The target, the bacterial chemotaxis protein CheA, had this sequence: MDDLLREILTEAAESLTTLDVELVKLEKTPDDPALLGNIFRMVHTVKGTCGFLGLPRLEAVAHSAENVLGKFRDGELVVTEHAVSLILESIDRIKDILSELEANEAEPDGDDKGLIDLPHLSGPV

The starting design was a 67-residue minibinder: PSAFAERVEKLIKLMERIAEYLREEIRELRRRGDGDDEEELIYYESRLYEAFEMREDLEEILEEYQQ

The predicted pose of the binder on its target:
């Protein structure tokens, strides 16, 4: 496994753990625009970072969570316990995808699909 | 510094490492001079731009957090 790939996986996982903490804070102060903005931008960064891995399922889940957070920020959706729970569930799903990737030491046994999507970072082989 | 700010700093360093990797790939492709590498070059340059944009976003977060 490439050292950069391992670093991306590690930093993404640690960022998701930090997001769990920030989302719990958001439940307690749901009208804090700085907290919302920070959470939104970190989810955006995790999505972009994992985009270098070429994981379309992860990107779709992250994109959906990002859209909900954007609507919170813009006042188009009310920050409720239920809505925050959906984002936390999305984060858990992303963690599961990353754990499967890390456990296989490549994209999910599909060295063909996972590795093809990963060449965006490592380049064509 | 808070745990969140430390996380953001590490992500900034990660974006810089990704950018360094991409610049090296671009340099390698240009050194070879293959006419068929142009699509690949455009792709890598686009990814490099994205890494810089993400770094800027993270730096903005950090600035707000450390006021």
């Amino acid at each position: 496994m490439d050292d950069l790939l391992r670093e991306i996986l590690t930093e993404a996982a640690e960022s998701l753990t930090t997001l769990d903490v920030e989302l719990v804070k958001l439940e307690k102060t749901p009208d804090d625009p700085a907290l919302l903005g920070n959470i939104f931008r970190m989810v955006h960064t995790v999505k972009g970072t994992c985009g270098f891995l070429g994981l379309p399922r992860l990107e779709a889940v992250a994109h959906s969570a990002e859209n909900v957070l954007g609507k919170f920020r813009d006042g188009e959706l009310v920050v409720t316990e239920h809505a925050v729970s959906l984002i936390l569930e999305s984060i858990d799903r992303i963690k599961d995808i990353l754990s499967e990737l890390e456990a296989n030491e490549a994209e999910p046994d599909g060295d063909d699909k996972g590795l093809i999507d990963l060449p965006h970072l490592s380049g064509p082989v | 510094p808070s745990a969140f700010a430390e996380r953001v700093e590490k992500l900034i360093k990660l974006m810089e490492r990704i950018a360094e990797y991409l610049r090296e790939e671009i340099r390698e492709l240009r050194r070879r001079g293959d006419g068929d590498d142009e699509e690949e070059l455009i792709y890598y340059e686009s990814r490099l731009y994205e890494a810089f944009e993400m770094r800027e976003d993270l730096e903005e977060i950090l600035e707000e957090y450390q006021q």

The site lay along CheA's helices and combined an acidic stretch (Glu7, Glu11, Glu14), hydrophobic side chains (Leu4, Ile8, Met42, Phe52), small residues (Thr45, Gly48, Thr49) and the positively charged Arg41. The binder met it with two helices. Every structure and effect on binding described here came from computational prediction, not laboratory measurement.

Each mutant carried substitutions in the binder and was compared with the baseline, the best design up to that point.

## Mutant 1: Leu14 and Arg17

Methionine went in place of Leu14, which lay against CheA's Glu7, Ile8 and Glu11, and lysine in place of Arg17, which formed a salt bridge with Glu7. Put simply, the pair was predicted to make the binder stick much less tightly, and was dropped. No reliable complex emerged. Altered packing or a shorter charged arm could have been responsible.

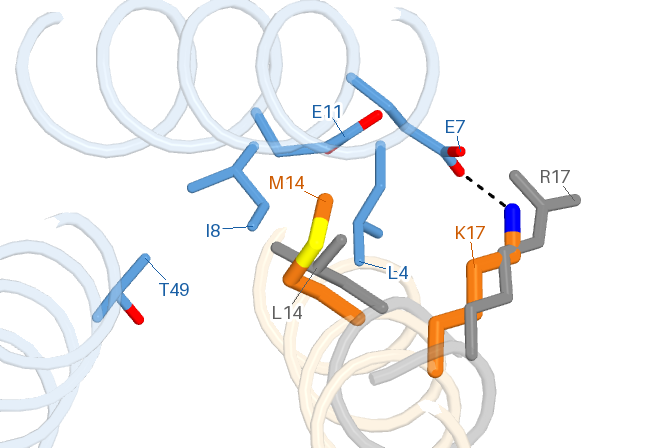
Met14 and Lys17 near CheA's Glu7, Ile8 and Glu11, with old side chains gray, new ones orange and target residues blue. These views use one predicted model apiece and draw its polar contacts as dashes; the text counts only contacts that most of the models share.

## Mutant 2: Met15

Glutamine went in place of Met15, which rested on CheA's Thr49. The substitution boosted predicted affinity and entered the baseline. Gln15 hydrogen-bonded to Thr49, while the binder's Leu11 and Ile61 gained contact with CheA's Met42 and Asn38, respectively. An amide probably suited the threonine's hydroxyl better than methionine had.

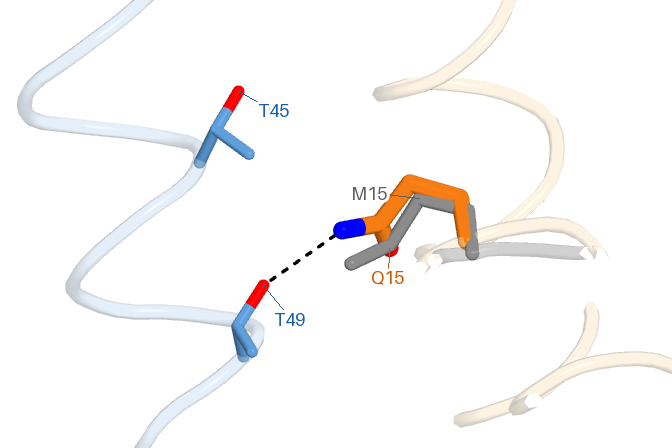
Gln15 near CheA's Thr45 and Thr49.

## Mutant 3: Met54

Glutamine went in place of Met54, which covered CheA's Thr45 and Gly48. At a quick pass, this seemed binding-neutral in the model, so methionine stayed. Gln54 covered the same residues, suggesting that a chain of similar length could do the same job despite being more polar.

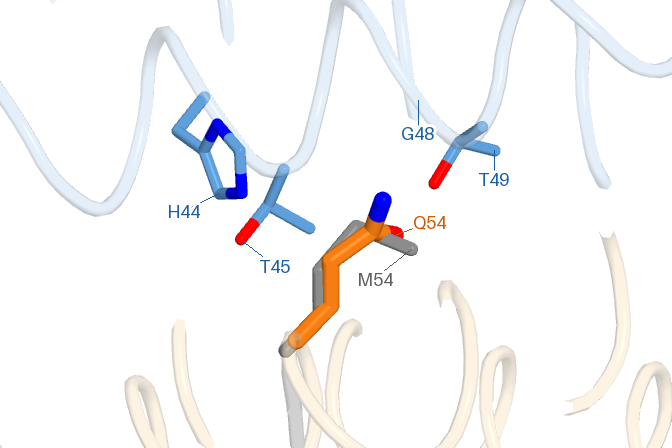
Gln54 near CheA's Thr45 and Gly48.

## Mutant 4: Phe4

Tyrosine went in place of Phe4, which sat against CheA's Thr18, Glu22, Asn38 and Met42. Put simply, the binder was predicted to stick less tightly, and phenylalanine stayed. Tyr4 hydrogen-bonded to the Asn38 backbone but left Thr18. The binder's Arg47 also lost its hydrogen bond to CheA's Gly51 backbone, and Ile61 lost contact with Asn38. Accommodating the hydroxyl may have shifted the whole binder.

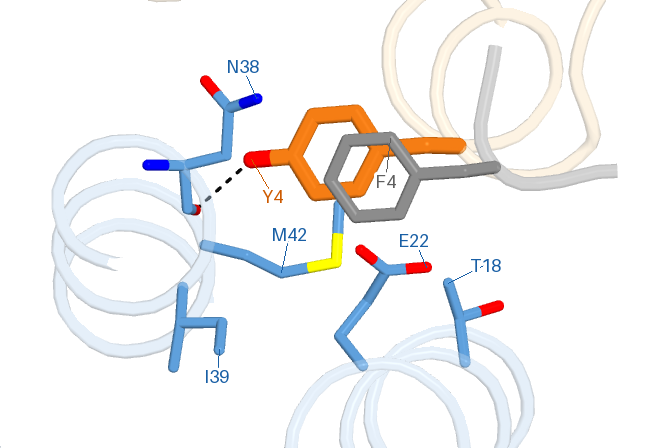
Tyr4 among CheA's Thr18, Glu22, Asn38 and Met42.

## Mutant 5: Ile61

Histidine went in place of Ile61, which leaned on CheA's Asn38 and Arg41. The substitution compromised predicted affinity and was discarded. His61 hydrogen-bonded to both residues, and Arg41 traded its salt bridge with the binder's Glu60 for one with Asp57. The new bonds perhaps failed to repay the cost of stripping water from a polar ring.

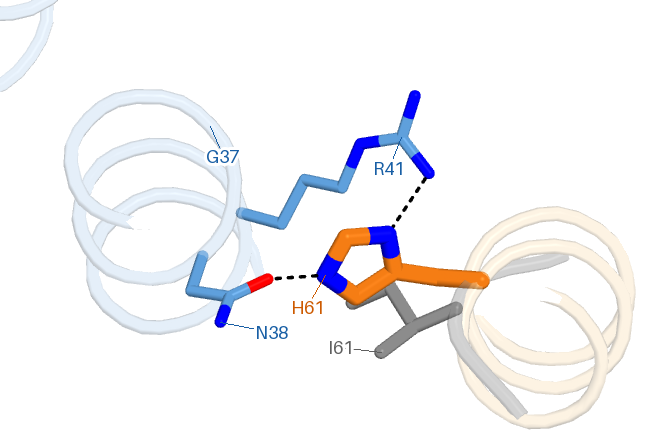
His61 near CheA's Asn38 and Arg41.

## Mutant 6: Glu64

Aspartate went in place of Glu64, a salt-bridge partner of CheA's Arg41. The model suggested little effect on binding, and the baseline stood. The shorter Asp64 made no lasting contact. The bridge was apparently dispensable, perhaps because the binder's Glu60 also paired with Arg41.

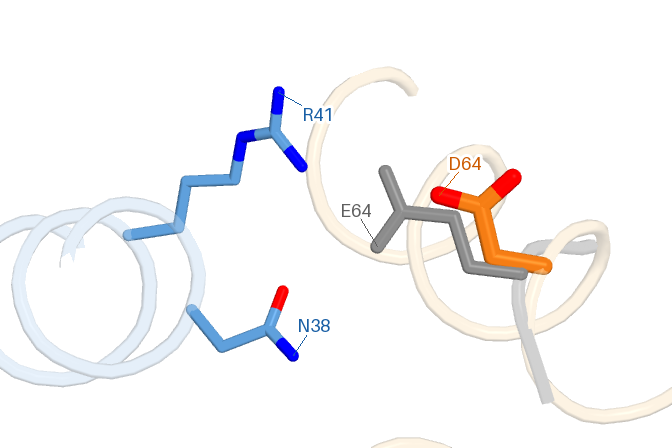
Asp64 near CheA's Asn38 and Arg41.

## Mutant 7: Leu58

Arginine went in place of Leu58, which touched CheA's Thr45. In plain terms, the binder was predicted to hold on far less tightly, so leucine stayed. The model could not place the mutant with confidence. A long, charged side chain probably fitted poorly in a space suited to leucine, especially near CheA's positive Arg41.

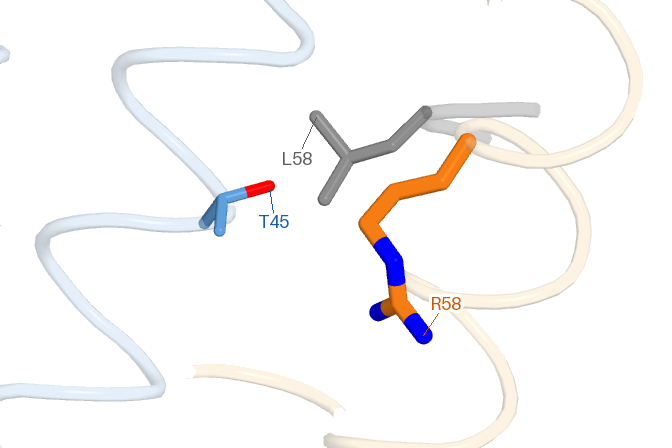
Arg58 near CheA's Thr45.

## Mutant 8: Tyr21 and Glu64

Aspartate went in place of Tyr21, which lay on CheA's Met1 and Leu4, and isoleucine in place of Glu64, which paired with CheA's Arg41. Together they severely compromised predicted affinity and were rejected. No dependable binding arrangement appeared. Since mutant 6 had tolerated losing the bridge, putting a charge on the hydrophobic patch was the likelier cause, though neither substitution was tested alone.

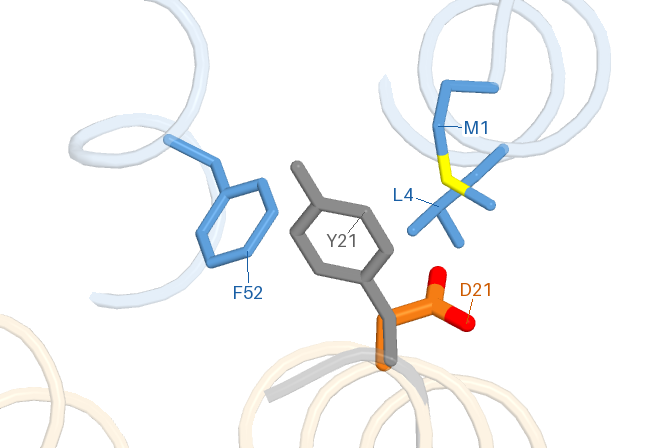
Asp21 near CheA's Met1, Leu4 and Phe52.

## Mutant 9: Leu22

Valine went in place of Leu22, which met CheA's Phe52. On a quick reading, predicted binding seemed unchanged, and leucine remained. Val22 still reached the ring, so leucine's extra length apparently added little.

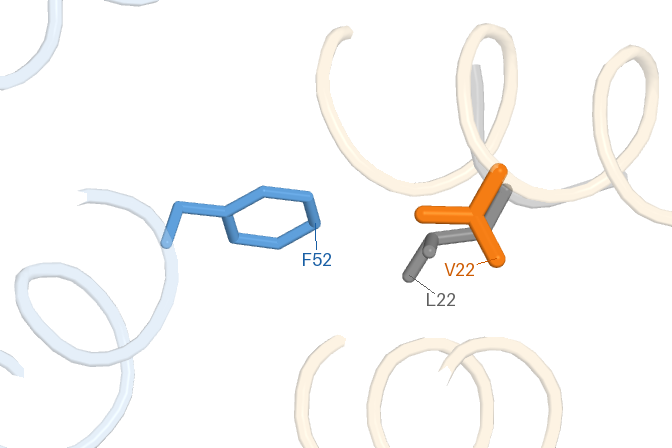
Val22 beside CheA's Phe52.

## Mutant 10: Phe4 and Met54

Histidine went in place of Phe4, which contacted CheA's Thr18, Glu22, Asn38 and Met42, and tyrosine in place of Met54, which covered CheA's Thr45 and Gly48. Put simply, this mutant was predicted to stick much less tightly, and was set aside. Its position on CheA was uncertain. A more polar ring at position 4 may have hurt, as in mutant 4, but Tyr54 could also have contributed.

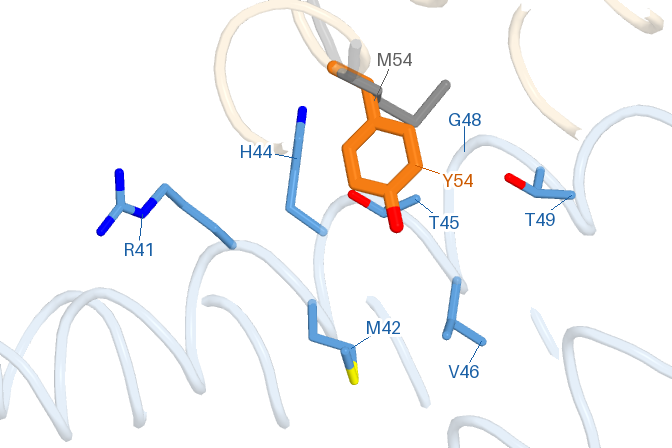
Tyr54 near CheA's His44, Thr45 and Gly48.

## Mutant 11: Leu22

Serine went in place of Leu22, the neighbor of CheA's Phe52. The substitution spared predicted affinity, leaving the baseline unchanged. Ser22 only grazed the ring. Together with the valine result, this suggested that the contact mattered little.

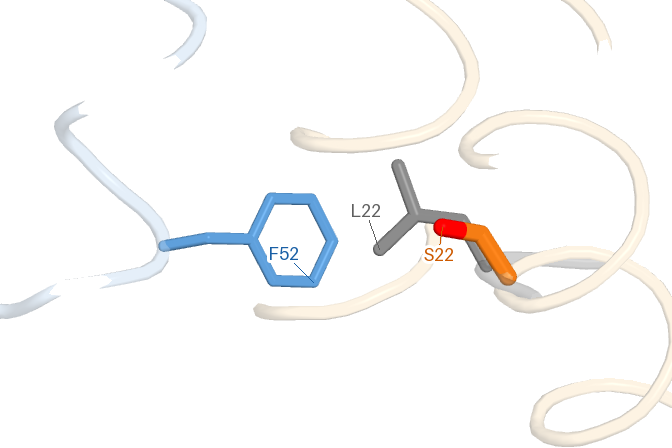
Ser22 near CheA's Phe52.

## Mutant 12: Phe4

Glutamate went in place of Phe4, whose ring met CheA's Thr18, Glu22, Asn38 and Met42. Even at a glance, this seemed to hurt predicted binding badly, and it was dropped. Glu4 found no stable partner. The binder's Arg7 gained hydrogen bonds to CheA's Glu11 backbone and Ser15, but both Arg7 and Leu11 lost contact with Met42. Removing the ring probably loosened this cluster, and Glu22 may have repelled the new charge.

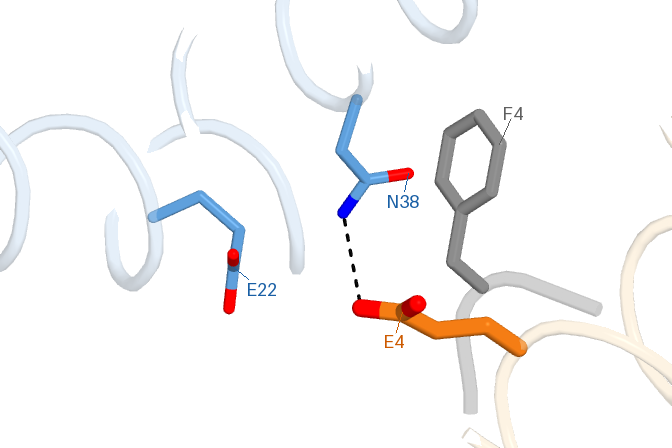
Glu4 with CheA's Glu22 and Asn38.

## Mutant 13: Glu53

Methionine went in place of Glu53, which only brushed CheA's His44. Put simply, the binder was expected to stick just as before, so glutamate stayed. Met53 made no persistent contact, suggesting that this position lay outside the working interface.

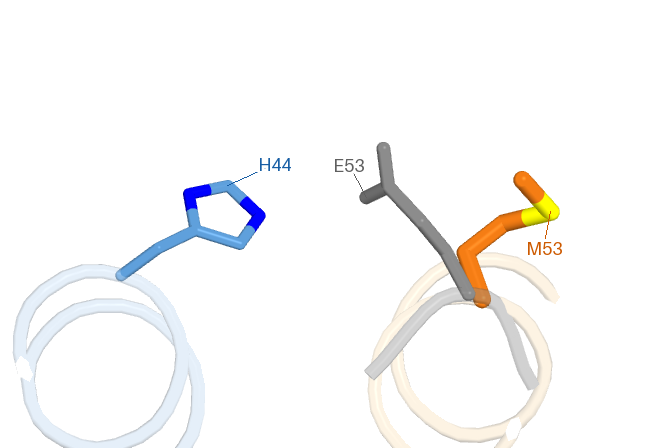
Met53 near CheA's His44.

## Mutant 14: Leu58

Alanine went in place of Leu58, which rested on CheA's Thr45. The substitution sharply compromised predicted affinity and was discarded. As with arginine, no convincing complex formed. This position apparently needed hydrophobic bulk. Its modest contact with CheA hardly explained so large a loss, so leucine may also have supported the binder's own fold.

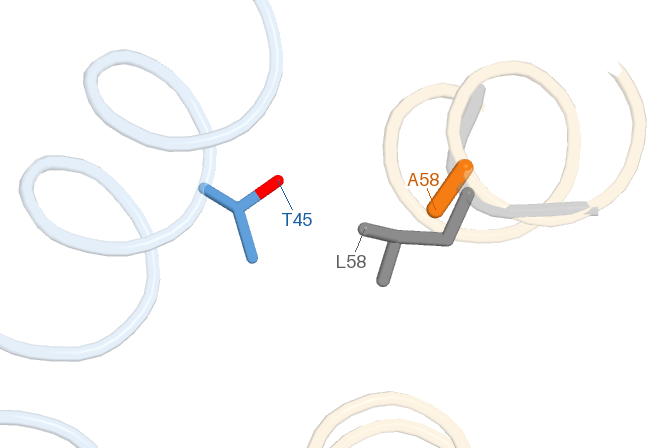
Ala58 near CheA's Thr45.

## Mutant 15: Arg7

Serine went in place of Arg7, which formed salt bridges with CheA's Glu11 and Glu14 and lay along Ser15, Thr18 and Met42. At a quick pass, the prediction seemed binding-neutral, and arginine stayed. Ser7 hydrogen-bonded to Ser15, and the binder's Phe4 lost contact with CheA's Asn38. Neighbors probably compensated: the binder's Lys10 paired with Glu14, and its Val8 reached Met42.

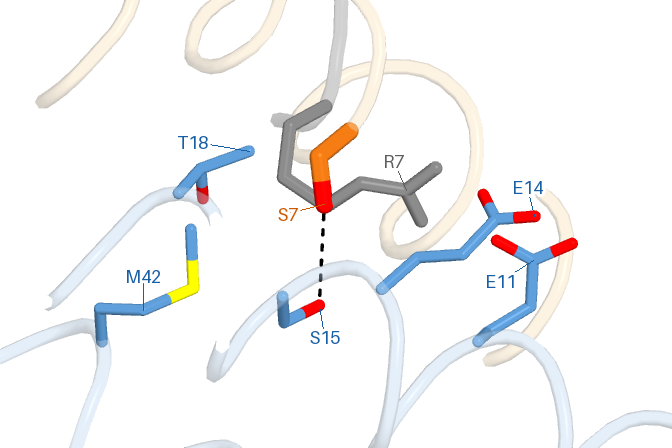
Ser7 near CheA's Glu11, Glu14, Ser15 and Met42.

## Mutant 16: Ile61 and Tyr65

Methionine went in place of Ile61, which leaned on CheA's Asn38 and Arg41, and histidine in place of Tyr65, which skimmed Asn38. Put simply, the binder was predicted to stick more tightly, and both substitutions joined the baseline. Met61 kept both neighbors, His65 had no regular partner, and the binder's Phe4 slipped off CheA's Thr18. A flexible, nonpolar chain may have fitted better at position 61, but the contacts did not explain the gain or show which substitution produced it.

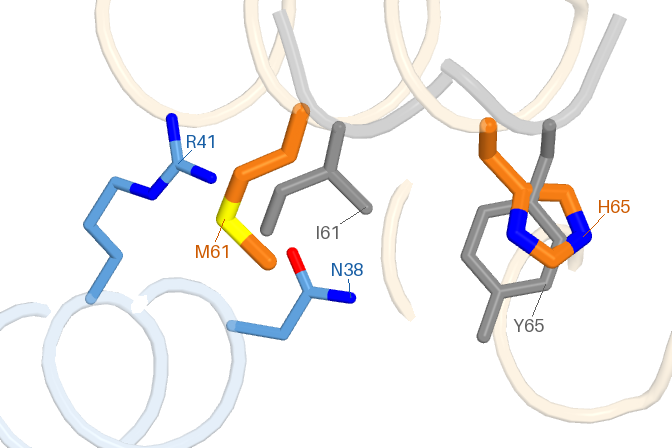
Met61 and His65 near CheA's Asn38 and Arg41.

## Mutant 17: Met54

Phenylalanine went in place of Met54, which lay over CheA's Thr45 and Gly48. The substitution boosted predicted affinity and was carried forward. Phe54 also reached CheA's His44, and the binder's Arg47 hydrogen-bonded to the Gly48 backbone, although Leu11 and Arg17 lost packing against CheA's Thr45 and Glu7, respectively. Glycine leaves a shallow hollow on a helix, which a flat ring probably covered better than methionine or glutamine. Mutant 10's loss might therefore have reflected His4 or tyrosine's hydroxyl.

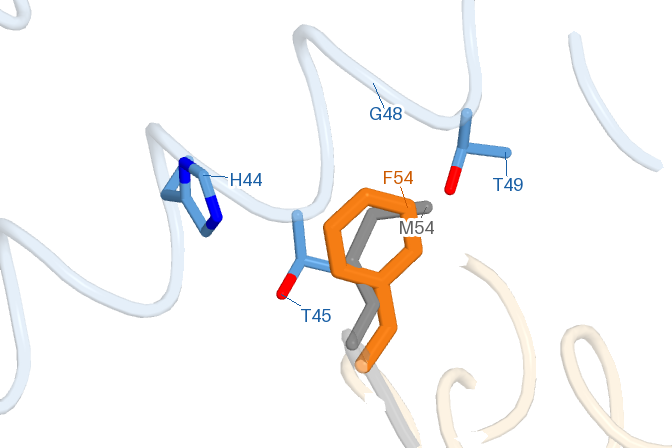
Phe54 near CheA's His44, Thr45 and Gly48.

## Mutant 18: Phe4 and Arg7

Arginine went in place of Phe4, which now touched CheA's Glu22, Asn38 and Met42, and lysine in place of Arg7, which spanned CheA's Glu11, Glu14, Ser15, Thr18 and Met42. In short, the pair seemed to hurt predicted binding greatly, and the baseline stood. Arg4 merely hydrogen-bonded to Asn38, while Lys7 kept the salt bridges but lost the packing. The binder's Leu11 left Met42, and Gln15 and Arg47 lost their hydrogen bonds to CheA. Since position 7 had tolerated serine, losing phenylalanine was the likelier cause.

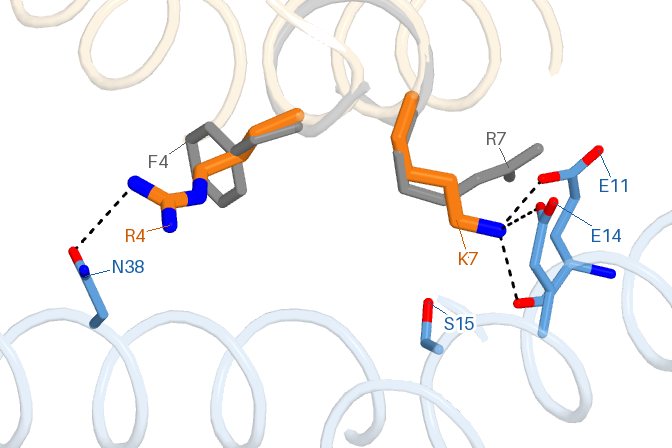
Arg4 and Lys7 with CheA's Glu11, Glu14, Ser15 and Asn38.

## Mutant 19: Glu60

Asparagine went in place of Glu60, which formed a salt bridge with CheA's Arg41. Put simply, the binder was predicted to stick about as before, so glutamate remained. Asn60 scarcely reached Arg41. As with the binder's Glu64, one bridge seemed expendable, perhaps because other acidic residues were nearby.

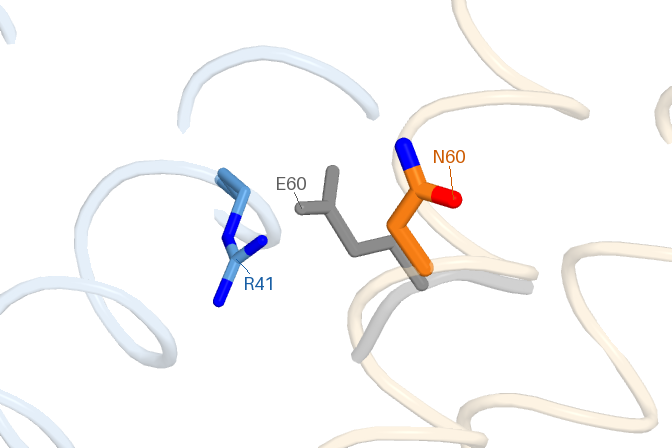
Asn60 near CheA's Arg41.

## What the predictions favored

The best design was mutant 17, carrying Gln15, Phe54, Met61 and His65. It had a confidently modelled interface and far better predicted binding than the starting design.

Its sequence was: PSAFAERVEKLIKLQERIAEYLREEIRELRRRGDGDDEEELIYYESRLYEAFEFREDLEEMLEEHQQ

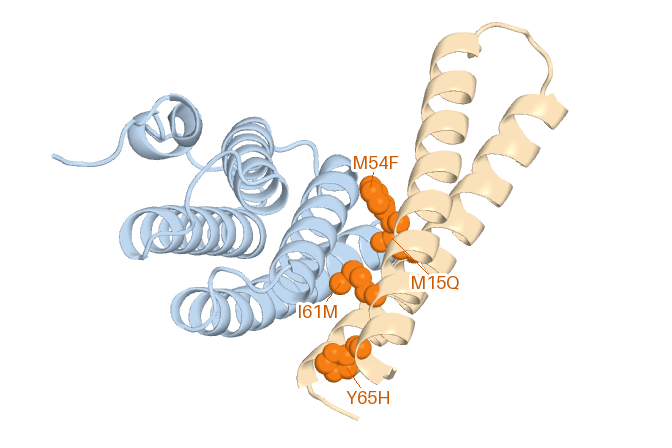
The final complex, with CheA pale blue, the binder pale orange and side chains that differ from the start as orange spheres.

The predictions favored well-fitted hydrophobic side chains at a few binder positions: phenylalanine at 4 against CheA's Met42, phenylalanine at 54 over His44, Thr45 and Gly48, and leucine at 58. Position 61 favored a nonpolar chain beside CheA's Asn38 and Arg41, with methionine tested only alongside His65. Position 15 favored glutamine, able to hydrogen-bond to CheA's Thr49. The binder's Leu14, Arg17 and Tyr21 seemed worth keeping, though the evidence came only from paired substitutions.

Binder positions 22 and 53 were permissive, and the salt bridges from 7, 60 and 64 could each be given up singly. The predictions argued against polar or charged replacements for Phe4, a small or charged residue at 58, and histidine at 61. A new hydrogen bond tended to pay only when the surrounding contacts survived.